Side-chain choices for a minibinder against SixA

The site considered here on phosphohistidine phosphatase SixA from Acidithiobacillus poses a mixed chemical problem. A strand offers backbone groups that need well-aligned hydrogen-bond partners, while the neighbouring helices offer nonpolar surface that needs a complementary shape. A 63-residue minibinder has to meet both demands while holding its own fold.

Target sequence: MQLVLVRHGKAEDPAARPSDLERELTTTGRSTVKGMAKGLRLCVSGKVVIWTSPLPRARQTADILANAFAVKKIREHDAIAAGDLEVLASDWRDLDPQPKALILVGHQPHLGNWAERLTGAVLPIKTAAALAVDLDEDNALSGMLRWYAHPKALAGLADH

Starting binder: MIKEIYDNTSDVSREIAEKLLELDGIKTVKVDDNGIVTLITEDGEVLFTFYLYEPIPEQEIKL

The predicted pose of the binder on its target:
């Protein structure tokens, strides 16, 4: 199974809302995610499952991805927001049938910490960036970094 | 030297790297001693990072 980590798109400034939990994607953030989603679809093949943090900025990013991948159902998963990789891994092992790719839409610093834990790579994960990890089959919470892409790189793939 | 990179990674990573290098704006291609390749803009932004199957000597290619 390939694990695809996506950082949510650009969100409103922290001061724009009464709490950080309510921050939403900006117009620019939505546009960037739409562009990268087209490119990401070229990099990820087969059956795709999408899980997301329940926070609005992540859910809105996941909704754009689901549209691009023609995925009808998204799972909100609190462990993505909480940074609990062990809970996530326990749950993805129970997916039946196993998808070709699991897309997780989440937040820094958790995504960077998970990428380093799984692969050893230290990555400058930008909003709307994505990375792909080939998970090892031994349940050791390990894998190999296939690639990391800035949203400009992914959007560039779809431009013709 | 860039051909050594292309023959030493996945098809997806090669296709992305080839397309990005055809665009203006990539200044630097870095290869570290762990076999990680990074494509960097003139402004210092990391656009793409990918893994080589077999490590090659650490180097930095200016474009």
């Amino acid at each position: 199974m390939q694990l695809v980590l996506v950082r949510h798109g650009k969100a409103e400034d922290p001061a724009a809302r009464p709490s950080d939990l309510e921050r939403e994607l900006t117009t620019t953030g939505r546009s960037t995610v739409k562009g990268m989603a087209k490119g990401l679809r070229l990099c990820v093949s087969g059956k795709v499952v999408i899980w997301t943090s329940p926070l609005p900025r992540a859910r809105q990013t996941a909704d754009i991805l689901a549209n691009a991948f023609a995925v009808k159902k998204i799972r909100e998963h609190d462990a993505i927001a909480a940074g609990d990789l062990e809970v996530l891994a326990s749950d993805w092992r129970d997916l039946d049938p196993q998808p070709k790719a699991l897309i997780l839409v989440g937040h820094q610093p958790h995504l960077g910490n998970w990428a380093e834990r799984l692969t050893g790579a230290v990555l400058p994960i930008k909003t709307a960036a994505a990375l792909a990890v080939d998970l090892d089959e031994d349940n050791a919470l390990s894998g190999m970094l296939r690639w990391y892409a800035h949203p400009k790189a992914l959007a560039g793939l779809a431009d013709h | 030297m860039i051909k050594e990179i292309y023959d030493n990674t996945s098809d997806v990573s090669r296709e992305i790297a080839e397309k990005l290098l055809e665009l203006d704006g990539i200044k630097t291609v870095k290869v570290d001693d762990n076999g990680i390749v990074t494509l960097i803009t003139e402004d210092g932004e990391v656009l793409f990072t990918f893994y080589l199957y077999e490590p090659i000597p650490e180097q930095e290619i200016k474009l």

All structures and binding effects described here come from a predictive model, and none has been measured in a laboratory.

At the start, the binder's third strand pairs with the target through backbone hydrogen bonds, from binder L47 to target H150 and from binder T49 to target Y148. The binder's second helix lies against target C43, A153 and L157. Each variant makes one or more replacements in the current lead, initially the starting binder, and is compared with it.

E45->N seems to diminish predicted affinity greatly. In the lead, this loop glutamate rests against target H150, hydrogen-bonds to it and forms a salt bridge with target K152. Asparagine is shorter and neutral, so lost reach and charge are plausible causes, although the variant cannot be placed reliably on the target. E45 stays.

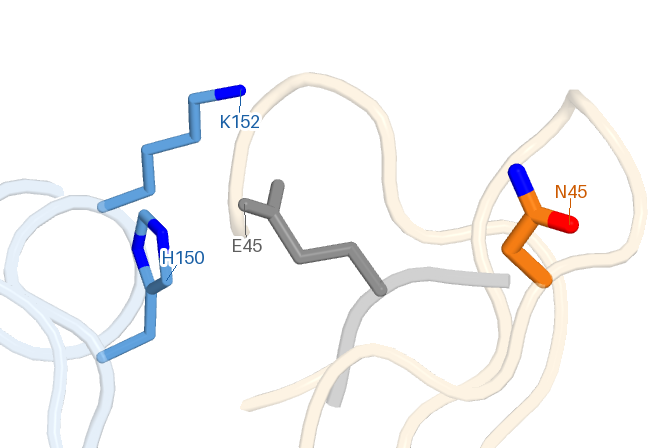
E45->N laid onto the lead's pose near target H150 and K152, with the old side chain gray, the new one orange and target residues blue. These views use one predicted model apiece and draw its polar contacts as dashes; the text goes by what most predictions agree on, which may be fewer bonds.

Per the model, L47->Y probably impairs recognition of the target. Besides making its backbone hydrogen bond, this strand leucine sets its side chain against target H150. A larger, rigid ring may fit that spot less well, but the modelled binding geometry is too uncertain to confirm it. Leucine is kept.

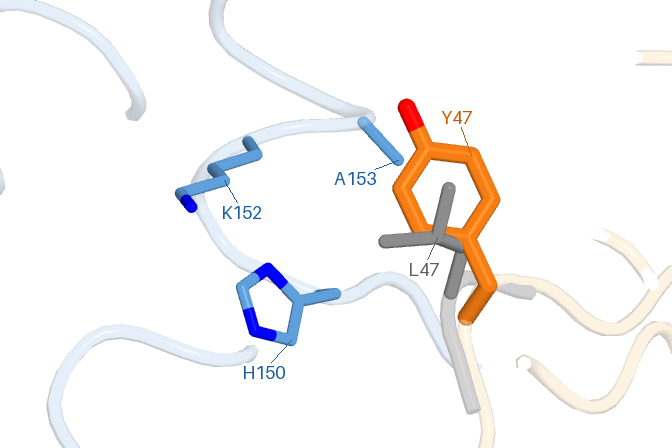
L47->Y beside target H150, K152 and A153.

Comparing E45->H/L47->Q with the current lead gives the lead a large advantage in predicted binding. Both original residues touch target H150. The replacements remove the negative charge facing target K152 and make a nonpolar strand position polar. No dependable complex emerges, and the cost cannot be divided between the two changes. Neither is retained.

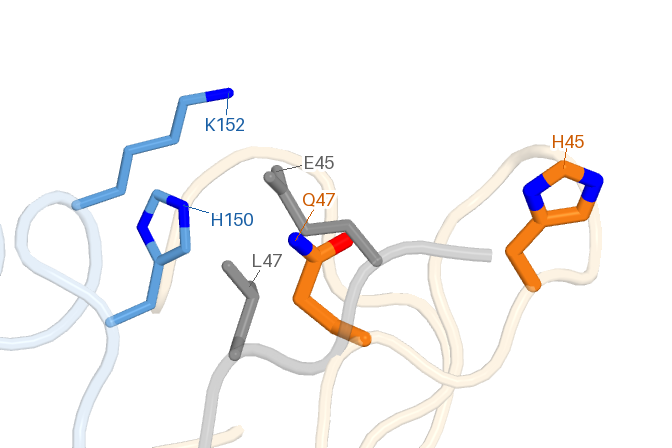
E45->H/L47->Q laid onto the lead's pose, with target H150 and K152.

L23->D seems to enhance predicted affinity greatly. This position in the binder's second helix makes no consistent contact with the target as either residue. Elsewhere, binder I16 loses touch with target C43, and binder K19 with target L157, so the contacts do not explain the gain. Aspartate might suit the binder's own surface or the end of its helix better. The variant becomes the current lead.

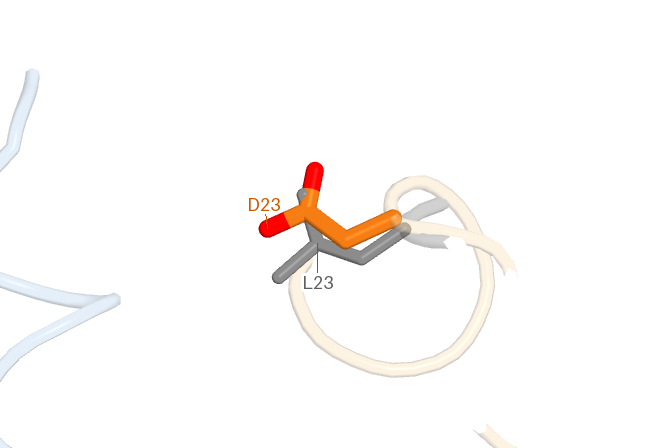
L23->D, with no target residue near enough to be drawn.

According to the model, I16->W probably impairs recognition severely. In the lead, this helix isoleucine touches target L157. Tryptophan reaches target C43, W147, A149, A153, L154 and L157, and hydrogen-bonds to the backbone of A153. Contacts also shift elsewhere: some appear, but binder V12 leaves target C43 and binder F48 leaves target Y148. The bulky ring may be forcing the interface to rearrange, which shows why more contacts need not mean a better fit. I16 stays.

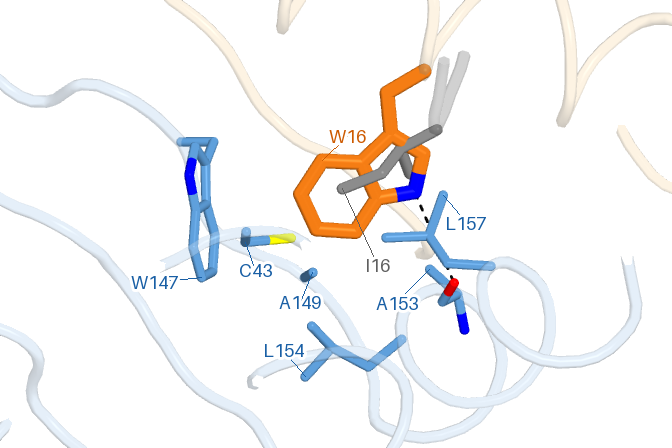
I16->W among target C43, W147, A149, A153, L154 and L157.

Between L20->F and the current lead, computed binding strongly favors the lead. Binder L20, one helical turn beyond I16, rests on target A153. Phenylalanine is also nonpolar, but its broad ring may be hard to accommodate where the helices meet. That remains an inference, since the variant has no trustworthy placement. Leucine is retained.

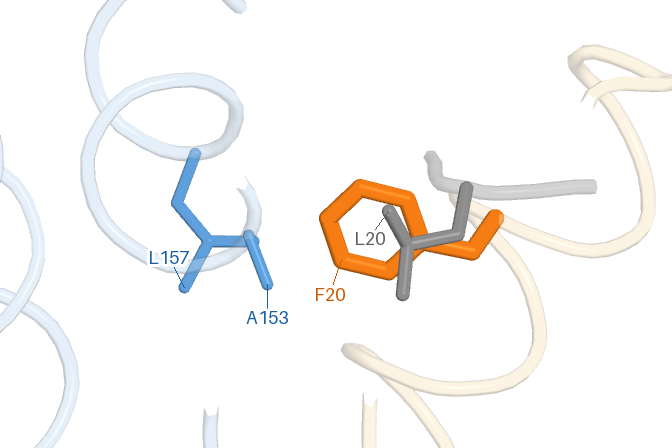
L20->F near target A153 and L157.

Y51->P seems to raise predicted affinity by a large margin. Tyrosine, at the end of the binder's third strand, touches target M144, whereas proline sits against target L145 and R146. Proline often disrupts the middle of a strand, but at the end its compact ring may fit closely and hold the backbone in a useful shape. P51 joins D23 in the current lead.

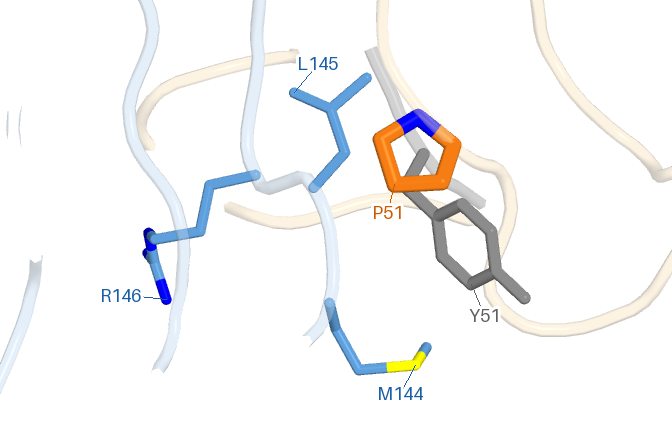
Y51->P alongside target M144, L145 and R146.

Per the model, K19->L probably leaves recognition of the target intact. In the present lead, this helix lysine again touches target L157. Leucine keeps that contact and adds target H160. The hydrocarbon stem of lysine may already supply much of what leucine offers. With no clear gain, the replacement is not carried forward.

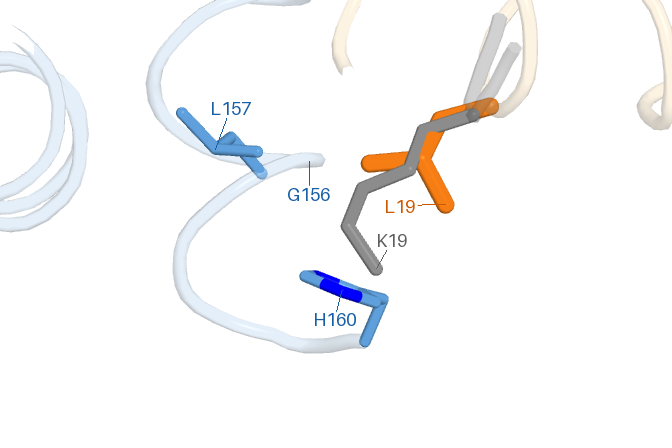
K19->L facing target G156, L157 and H160.

Setting E15->I/L47->T against the current lead gives the lead a wide advantage in predicted binding. Binder E15 lies in the second helix against target L157, and binder L47 lies against target H150. Isoleucine branches close to the backbone and is less suited to helices, while threonine offers less nonpolar surface than leucine. Either could contribute, and the variant's position on the target is unresolved. Both are dropped.

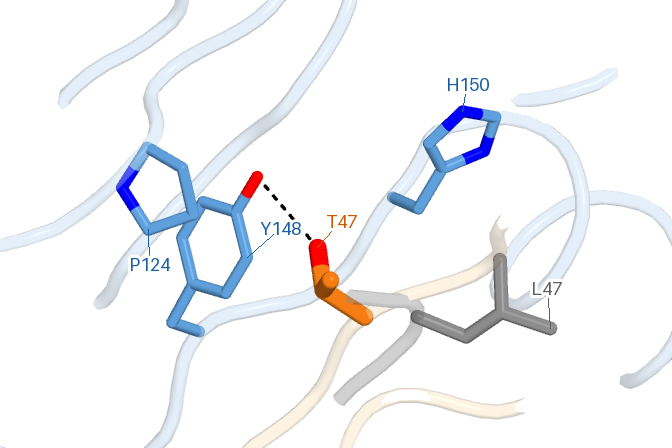
L47->T with target P124, Y148 and H150.

L47->F seems to diminish predicted affinity sharply. Phenylalanine preserves the backbone hydrogen bond and side-chain contact with target H150, and extends to target K152 and A153. However, binder V12, E15 and E45 lose their packing against target C43, L157 and H160's neighbour-free counterpart at the strand end, H150, respectively. The ring may gain local contact at the expense of the binder's overall seating. The lead is unchanged.

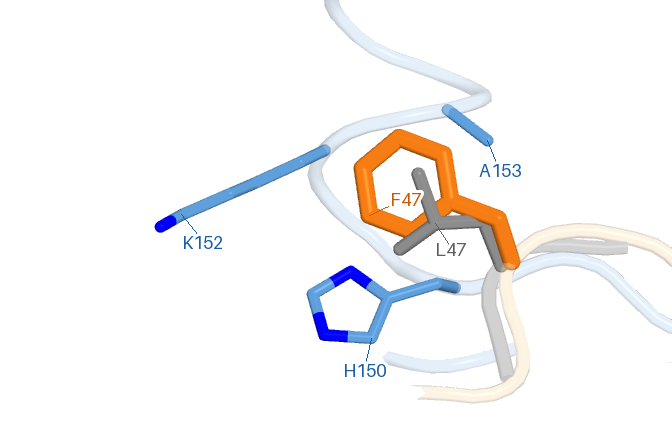
L47->F against target H150, K152 and A153.

In the model, S10->Q probably impairs recognition a great deal. This binder loop position only grazes target R146, whether it holds serine or glutamine, so the contacts offer no explanation. Serine just ahead of a helix often stabilizes its first turn, and glutamine may fill that role poorly. S10 is kept.

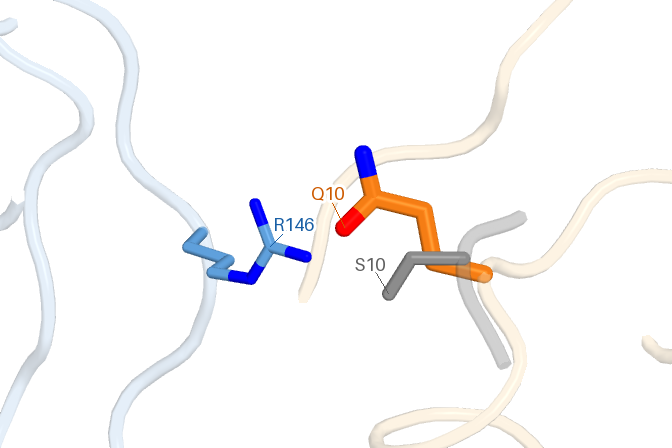
S10->Q near target R146.

Between Y6->L/K19->V and the current lead, the advantage in predicted binding goes to the variant. Position 6, in the binder's first helix, has no persistent target contact before or after. At position 19, lysine touches target L157, while valine also meets target G156 and H160, although binder E15 loses its contact with L157. A compact nonpolar group may suit this patch, but L6 could be acting through the binder's fold, so neither earns the credit alone. Both enter the current lead.

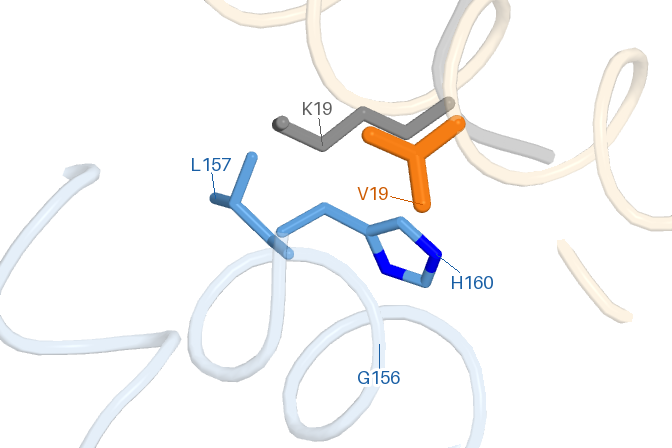
K19->V beside target G156, L157 and H160.

L20->Y seems to lower predicted affinity greatly. Where leucine touches target A153, tyrosine lies against both K152 and A153 of the target and hydrogen-bonds to their backbone. Binder I16 also regains target C43. Taken with the phenylalanine result, this suggests that an aromatic ring is the wrong size or shape for this helix position, even when it adds hydrogen bonds. L20 stays.

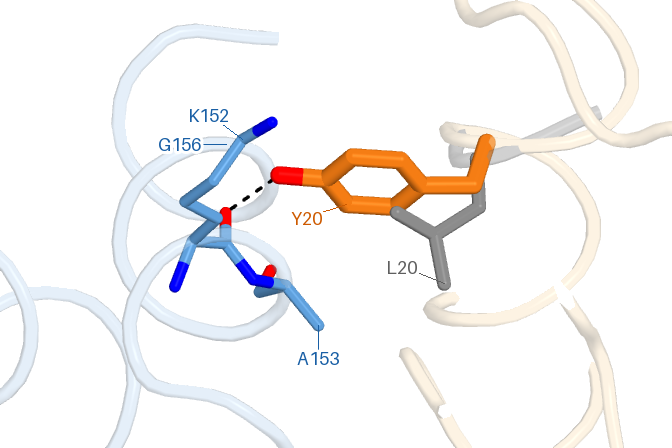
L20->Y with target K152, A153 and G156.

Per the model, S13->A probably leaves recognition about the same. This serine in the binder's second helix hydrogen-bonds to the backbone of target R146, while alanine makes no lasting target contact. The bond may be worth little in competition with water, or alanine's preference for helices may offset its loss. The lead keeps serine.

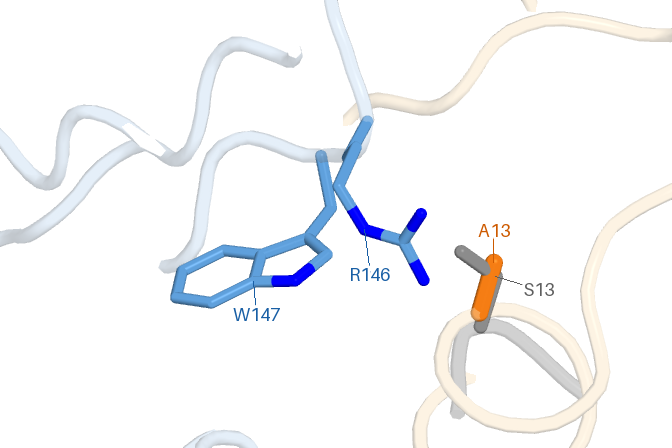
S13->A near target R146 and W147.

Comparing F48->Y/P51->A with the current lead puts the lead far ahead in computed binding. On the binder's third strand, tyrosine keeps the contacts of phenylalanine with target W147, Y148 and A149. Alanine gives up proline's fit against target L145 and R146, merely brushing the latter. That loss could explain the result, but so could the cost of burying the tyrosine hydroxyl. Neither replacement is adopted.

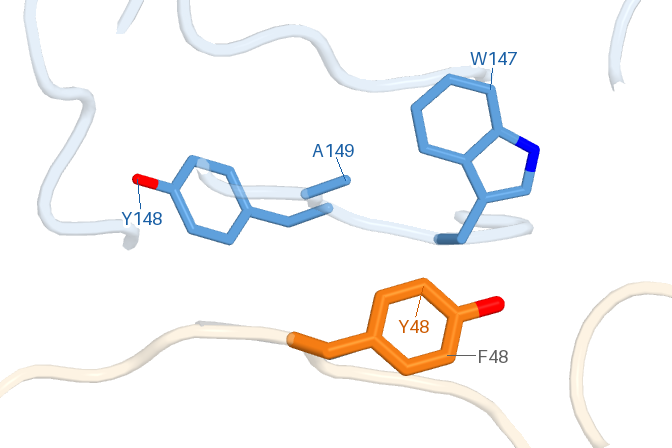
F48->Y against target W147, Y148 and A149.

L47->F, now made in the lead carrying L6 and V19, seems to diminish predicted affinity. The ring again adds target K152 and A153 while the interactions with target H150 persist. Binder I16 gains target C43 and binder D23 hydrogen-bonds to target H160, but binder V12 loses C43 and binder V19 loses target G156. As before, bulk on the strand appears to shift how the helix sits. Leucine remains.

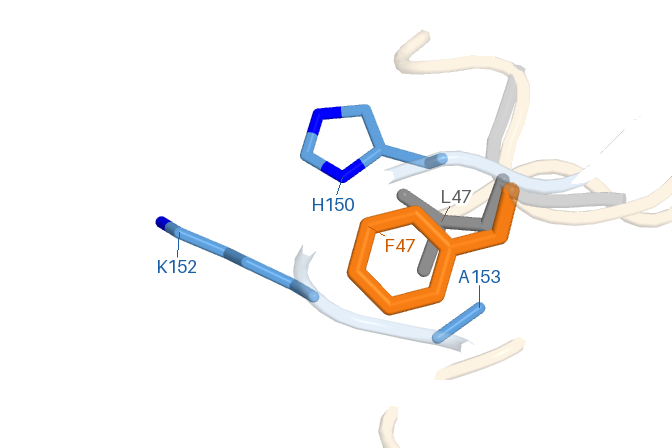
L47->F in the lead carrying L6 and V19, with target H150, K152 and A153.

The best design overall carries Y6->L/K19->V/L23->D/Y51->P. It is predicted to bind far better than the starting binder, and its interface is modelled with confidence.

Final binder: MIKEILDNTSDVSREIAEVLLEDDGIKTVKVDDNGIVTLITEDGEVLFTFPLYEPIPEQEIKL

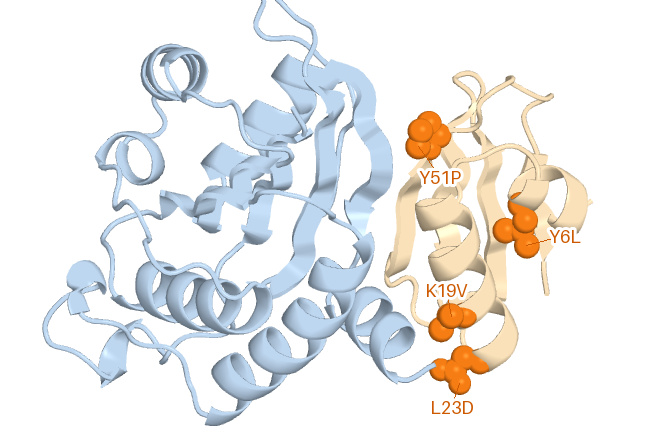
The whole final complex, with the target pale blue, the binder pale orange and side chains that differ from the start as orange spheres.

Against this target, the predictions favor a binder that pairs a strand with the target's backbone and lays a helix beside it. Binder L47 and T49 supply the backbone hydrogen bonds to target H150 and Y148. Nonpolar binder V46 covers target P124 and Y148, and aromatic binder F48 covers target W147 through A149. Leucine is preferred at position 47, and proline at 51, against target L145 and R146. Glutamate is favored over asparagine at binder position 45, although in the final model it only rests against target H150.

Along the helix, the predictions favor modest aliphatic side chains: binder V12 on target C43, I16 on target L157, L20 on target A153, and V19, tested only together with L6, on target G156, L157 and H160. The hydrogen bond from binder S13 appears dispensable. Positions with little or no target contact also matter, with aspartate favored at binder position 23 and serine at 10.

The main things to avoid are aromatic replacements at binder positions 16, 20 and 47. Even where they add contacts or hydrogen bonds, they are predicted to bind less well than the smaller side chains they replace.